Designing a minibinder against the thioesterase FadM

The target is the long-chain acyl-CoA thioesterase FadM from Candidatus Cloacimonadota, possibly a single domain of the protein. The site is an exposed β-strand and the helical surface beside it, and the binder has 82 residues. All structures and outcomes here come from computational prediction, not measurement, so real binding may differ.

Target sequence: MIFEFRKRIYGYECDVYGHLNNANYLQILECARSEAMLEMDMSITRMRERNLQIFIRSFSLDYRKAIDLEEVIIVRSWYDKLTRVKGHWIQEILNSRQELCFRAEMIVVFASEGRSQRLPQDVYELFLSYKEPASDADPER

Starting binder: GPPALDEIQVELQKFESGRVRVFIAYPNGKAEIRYPPPSATEEEIKAVIREALREAAGLDDADGLLDRLDFDYPKMSNSDDQ

The binder's third strand runs along the target stretch from I56 to Y63. Binder G29, A31 and I33 form backbone hydrogen bonds with target Y63, L61 and F59 respectively, and binder K30 forms a salt bridge with target D62. Each variant is made from the reference, the best design so far, and compared with it. Changed positions are always the binder's.

The first variant changes G to I at position 29, A to Q at 31 and I to F at 33. Besides their backbone bonds, A31 packs against target L61, and I33 against target L26, F59 and L61. This variant is predicted to bind far less tightly than the reference, here the starting design. It has no reliable placement on the target, perhaps because three larger side chains crowd the strand pairing.

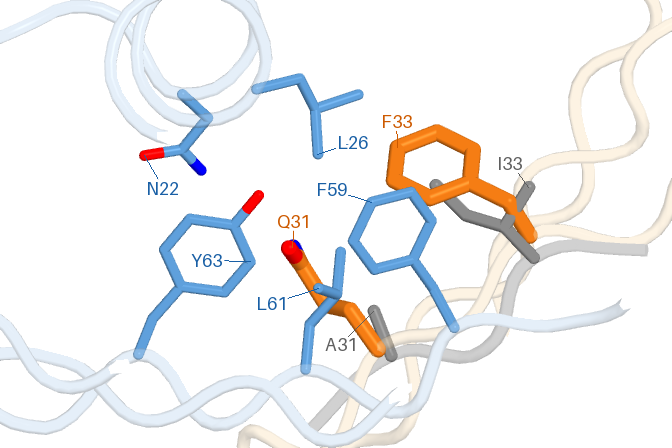
I to F at 33 and A to Q at 31, laid onto the earlier pose near target L26, F59 and L61, with old side chains gray, new ones orange and target residues blue. Here and below, any dashes link polar atoms that lie close in one sampled model; only those that persist from model to model count as bonds in the text.

Next come A to L at position 31 and I to N at 33, the two residues lying against target L61. Carrying these, the binder is probably much weaker. No dependable pose emerges. Asparagine would bring a polar amide into a hydrophobic patch, though the bulkier leucine may also contribute.

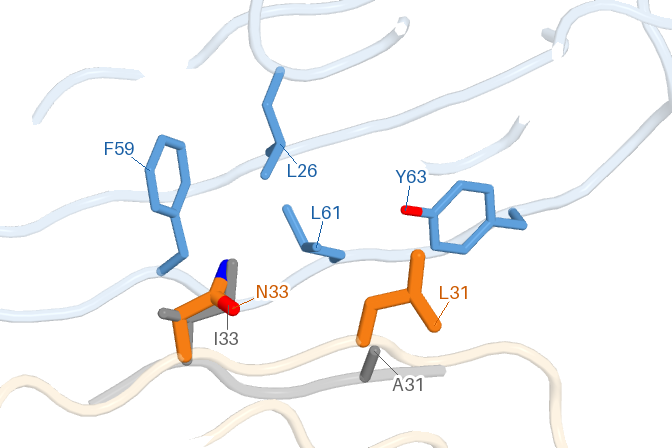
I to N at 33 and A to L at 31, laid onto the earlier pose near target L26, F59 and L61.

Another variant changes F to W at position 23 and D to N at 72. F23, on the second strand, only grazes target L61 and Y63, and D72 makes no lasting contact. Here predicted binding rises, and the variant becomes the reference. W23 packs against target L26 and L61, while N72 stays out of contact. The larger ring probably reaches hydrophobic surface that phenylalanine leaves uncovered, although the two changes are not tested separately.

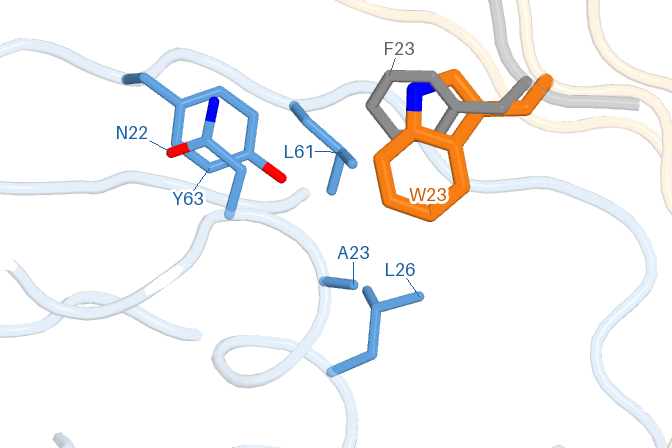
F to W at 23, with target A23, L26 and L61.

N to E at position 28, P to L at 36 and V to A at 48 alter a loop, the third strand and the first helix, at residues with no steady hold on the target. The computed verdict is improved binding, and all three carry forward. The only new contact is E28 brushing target Y63, too little to explain the gain.

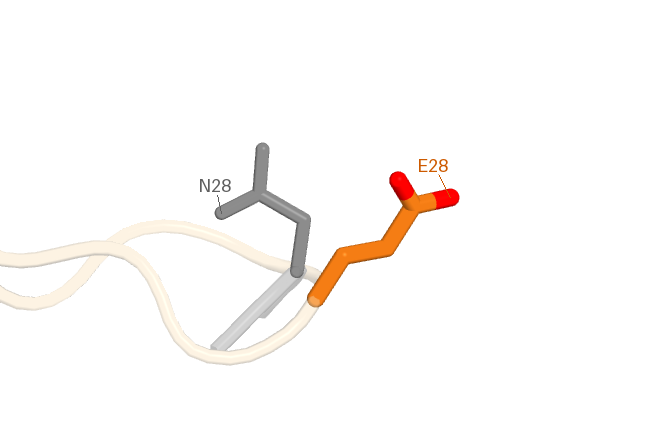
N to E at 28, with no target residue close enough to show.

G to A at position 29 is paired with E to K at 32. G29 bonds to the backbone of target Y63, and E32 both packs against and hydrogen-bonds to target S60. The pair is expected to weaken binding sharply. The binder finds no convincing position. The loop may need a backbone shape that favors glycine, or lysine may be a poor partner for the serine.

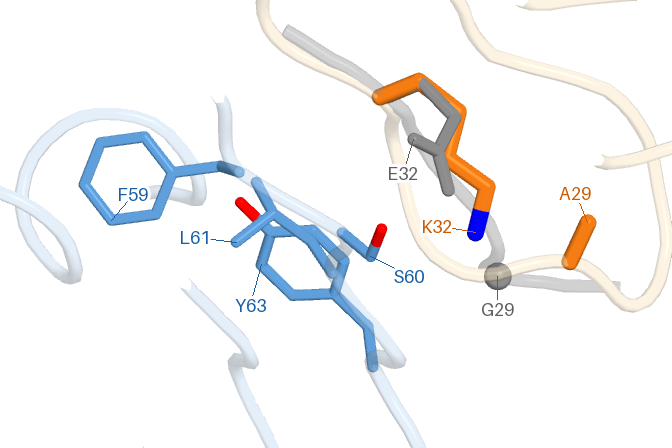
G to A at 29 and E to K at 32, laid onto the earlier pose near target S60 and Y63.

The next changes are Y to F at position 26, on the second strand, and S to G at 39 and N to D at 78, in loops. None of the old residues holds the target. Once these are in the sequence, predicted affinity is higher, and this becomes the reference. The new residues make no steady contact either, so the contacts leave the gain unexplained. In this reference, the binder's terminal Q82 packs against target E30 and makes a backbone hydrogen bond to target R33.

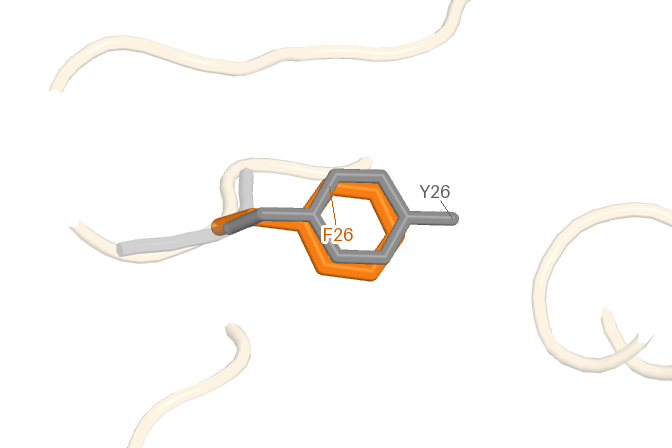
Y to F at 26, with no target residue close enough to show.

E to L at position 32 and R to I at 34 come with D to R at 81. E32 bonds to target S60, R34 lies against target S58, and D81 is free of the target. This variant is modelled as binding far less tightly. L32 still packs on S60 but cannot hydrogen-bond through its side chain, I34 just skims target R57, and binder Q82 picks up target I56. Hydrophobic side chains seem poorly matched to this serine-lined face of the strand.

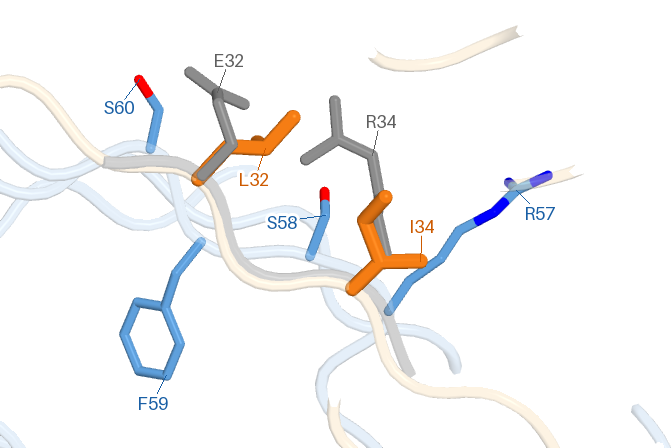
E to L at 32 and R to I at 34, with target R57, S58 and S60.

I to F at position 33 returns, now with D to E at 80 and Q to G at 82. I33 sits against target L26, F59 and L61, Q82 touches target E30 and R33, and D80 has no steady partner. With these, the binder is probably far weaker. Its pose is unresolved. Both variants with F33 behave this way, suggesting that the ring fits poorly, though losing the Q82 side chain could matter too.

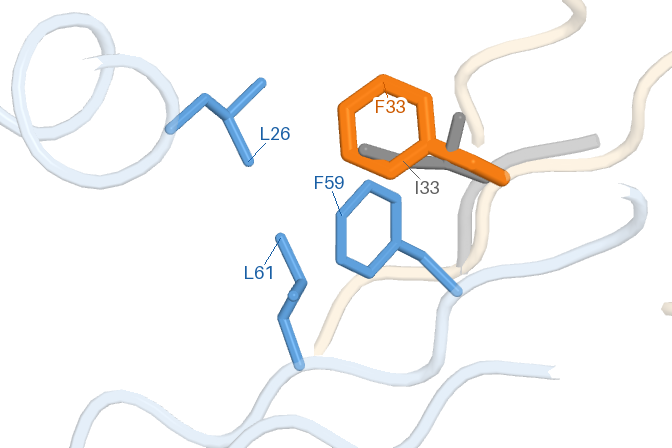
I to F at 33, with target L26, F59 and L61.

The following variant changes W to L at position 23, E to T at 32 and R to N at 34. In this reference W23 covers target A23, L26 and L61, while E32 and R34 meet target S60 and S58. Here predicted binding drops steeply. The binder docks differently: T32 pairs with the backbone of target F59 and L61, N34 bonds to target L61 and D62, and L23 has no steady contact. The strand appears to slip along the target, and its new hydrogen bonds seem not to replace the original fit.

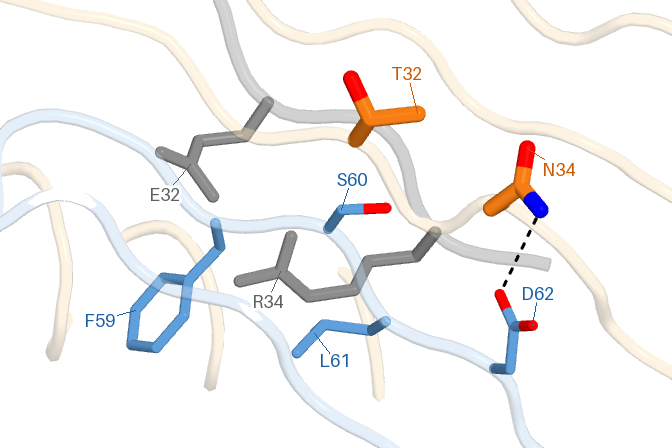
R to N at 34 and E to T at 32, with the old binder laid onto the new pose near target F59, L61 and D62.

R to E at position 19 joins W to Y at 23 and I to Q at 33. R19 hydrogen-bonds to the backbone of target I56, and W23 and I33 share target L26 and L61. The predicted verdict is greatly reduced binding. No pose can be trusted. Glutamate cannot donate arginine's hydrogen bond, and the other two changes make the hydrophobic contact more polar, so any of the three could be responsible.

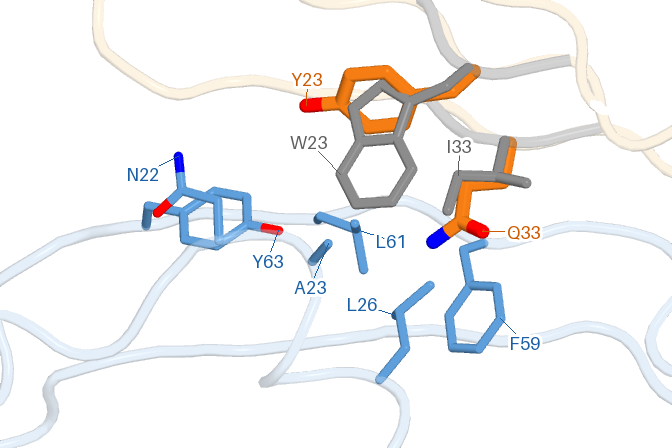
W to Y at 23 and I to Q at 33, laid onto the earlier pose near target A23, L26, F59 and L61.

R to Q at position 19 is combined with A to I at 31 and D to R at 80. R19 holds the backbone of target I56, A31 lies on target L61, and D80 is unengaged. These are expected to weaken binding greatly. I31 keeps its backbone bond and packing and adds target Y63, but Q19 and R80 have no steady contact. The pose shifts, and binder W23, I33 and Y35 lose their packing on target L61, L26 and F59 respectively. Added bulk at 31 may push the binder away, compounded by the lost arginine bond.

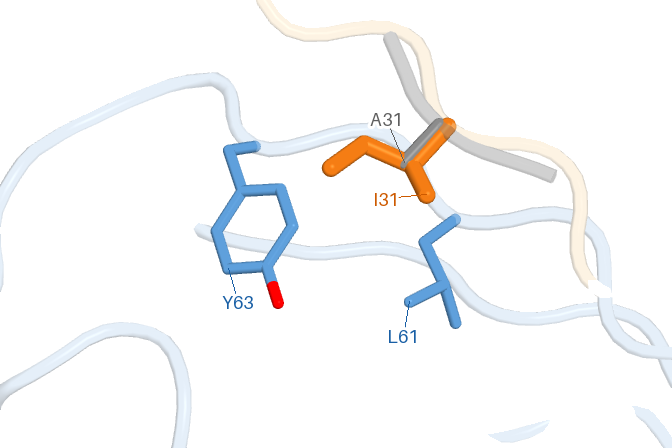
A to I at 31, with target L61 and Y63.

A to M at position 31 comes with D to L at 80 and Q to K at 82. A31 rests on target L61, Q82 on target E30 and R33, and D80 on nothing steadily. With these in place, computed affinity is lower. M31 adds packing on target Y63, L80 grazes target Q27, and K82 gains a salt bridge to target E30 and packing on target L26 and Q27. Yet binder W23 again loses target L61, hinting that a larger residue at 31 displaces a contact worth more than those gained.

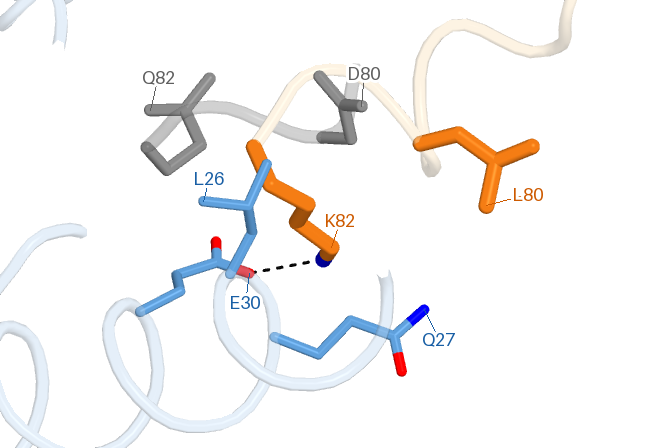
Q to K at 82 and D to L at 80, with the old binder laid onto the new pose near target L26, Q27 and E30.

S to N at position 17, in a loop, and L to V at 53, in the first helix, replace residues without steady target contacts. This variant is predicted to bind about as tightly as the reference, which stays in place. Neither new residue engages the target. Binder Q82 stops packing on target E30, apparently at little cost.

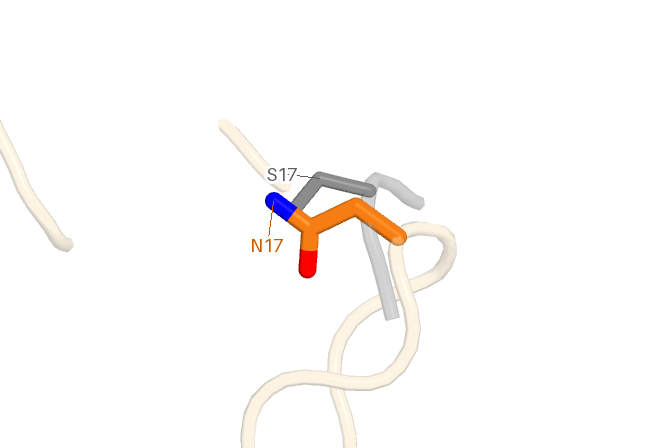
S to N at 17, with no target residue close enough to show.

Next are E to H at position 32, D to S at 81 and Q to H at 82. E32 bonds to target S60, Q82 meets target E30 and R33, and D81 has no partner. Carrying these, the binder is probably weaker. H32 hydrogen-bonds to S60 and the backbone of target F59, H82 bonds to target E30, and S81 stays free. However, position 32 no longer packs on S60, and binder R34 leaves target S58. A hydrogen bond alone may not reproduce glutamate's fit.

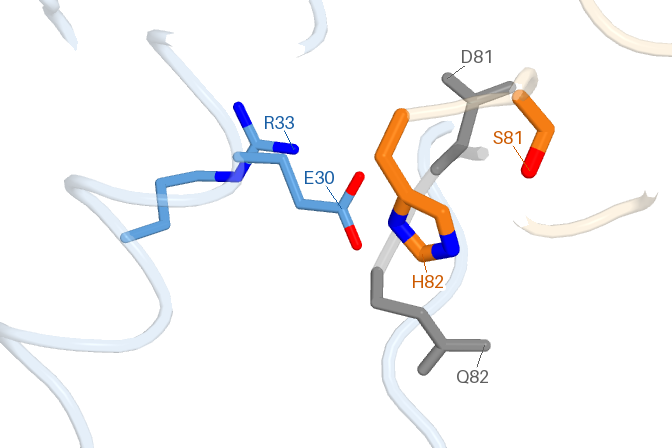
Q to H at 82 and D to S at 81, with the old binder laid onto the new pose near target E30 and R33.

E to S at position 32 is tried with Y to F at 35 and T to S at 41. E32 contacts target S60, and T41 is out of contact. Y35 now packs on target I56, R57 and F59 and pairs with the backbone of R57. Here modelled binding falls. F35 keeps all the tyrosine's contacts and S41 makes none, but S32 only brushes target F59. Binder I33 loses target L26, and binder Q82 its bond to target R33. The short serine is the likelier cause, as it no longer engages S60.

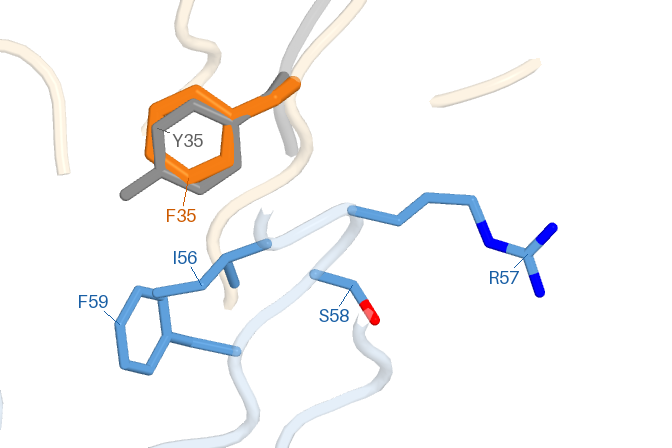
Y to F at 35, with target I56, R57 and F59.

E to V at position 11 and V to A at 22 alter residues of the first and second strands that do not hold the target. The computed verdict is essentially unchanged binding, and the reference is kept. The new residues also stay out of contact. Binder Q82 loses its bond to target R33, again suggesting that individual tail contacts matter little.

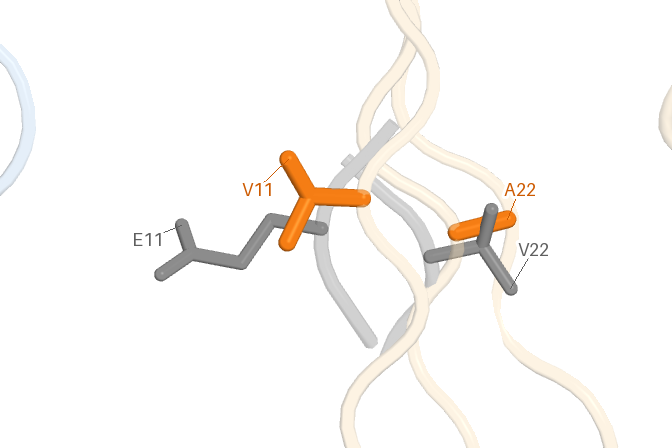
E to V at 11 and V to A at 22, with no target residue close enough to show.

E to I at position 28 accompanies A to W at 31 and I to W at 33. E28 skims target Y63, A31 lies on target L61, and I33 on target L26, F59 and L61. The set is expected to weaken binding severely. No credible pose is found. Two tryptophans on the same face of the strand probably leave too little room for the backbones to pair.

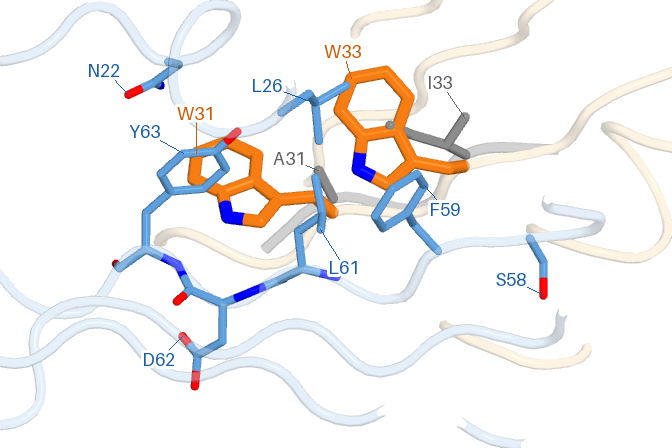
A to W at 31 and I to W at 33, laid onto the earlier pose near target L26, F59, L61 and Y63.

G to F at position 29 is made with R to N at 34. G29 bonds to the backbone of target Y63, and R34 packs on target S58. Once both are present, predicted affinity is far lower. The binder has no settled placement. All three replacements of G29 end this way, consistent with a need for glycine, but N34 also appears in the variant that docks differently and may share the blame.

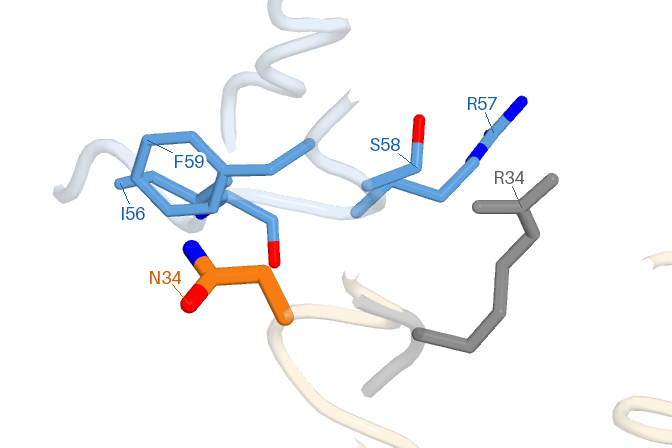
R to N at 34, laid onto the earlier pose near target R57 and S58.

The best design is the last reference, which has a confidently modelled interface and is predicted to bind far better than the start. It carries F to W at 23, Y to F at 26, N to E at 28, P to L at 36, S to G at 39, V to A at 48, D to N at 72 and N to D at 78.

Final binder: GPPALDEIQVELQKFESGRVRVWIAFPEGKAEIRYLPPGATEEEIKAAIREALREAAGLDDADGLLDRLDFNYPKMSDSDDQ

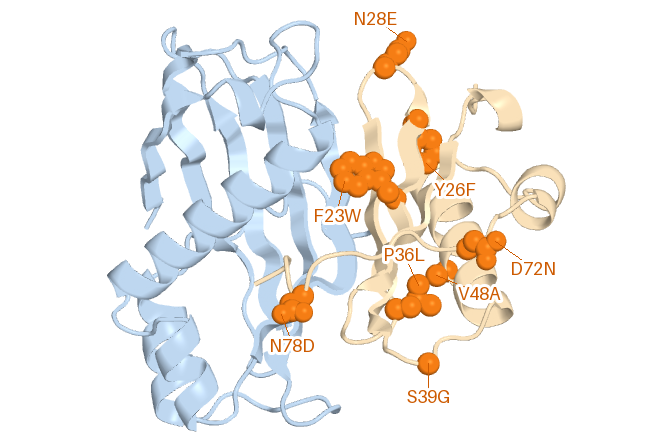
The final complex, with the target pale blue, the binder pale orange and side chains that differ from the start as orange spheres.

The predictions favor a binder that pairs with the target's strand through backbone bonds at positions 29, 31, 33 and 35. Toward the hydrophobic patch of target L26, F59 and L61, they favor a small alanine at 31, isoleucine at 33 and a large tryptophan reaching in from 23. An aromatic ring at 35 covers target I56, R57 and F59, and glycine suits the loop at 29. Long, charged side chains supply the polar contacts: K30 with target D62, E32 with target S60, R34 with target S58, and R19 with the backbone of target I56.

Because changes always come in groups, these preferences are inferences. The predictions argue against added bulk at 29 or 31, aromatic or polar residues at 33, and replacing R19, W23, E32 or R34. They also give little reason to seek extra contacts from the binder's tail at the expense of the packing around target L61.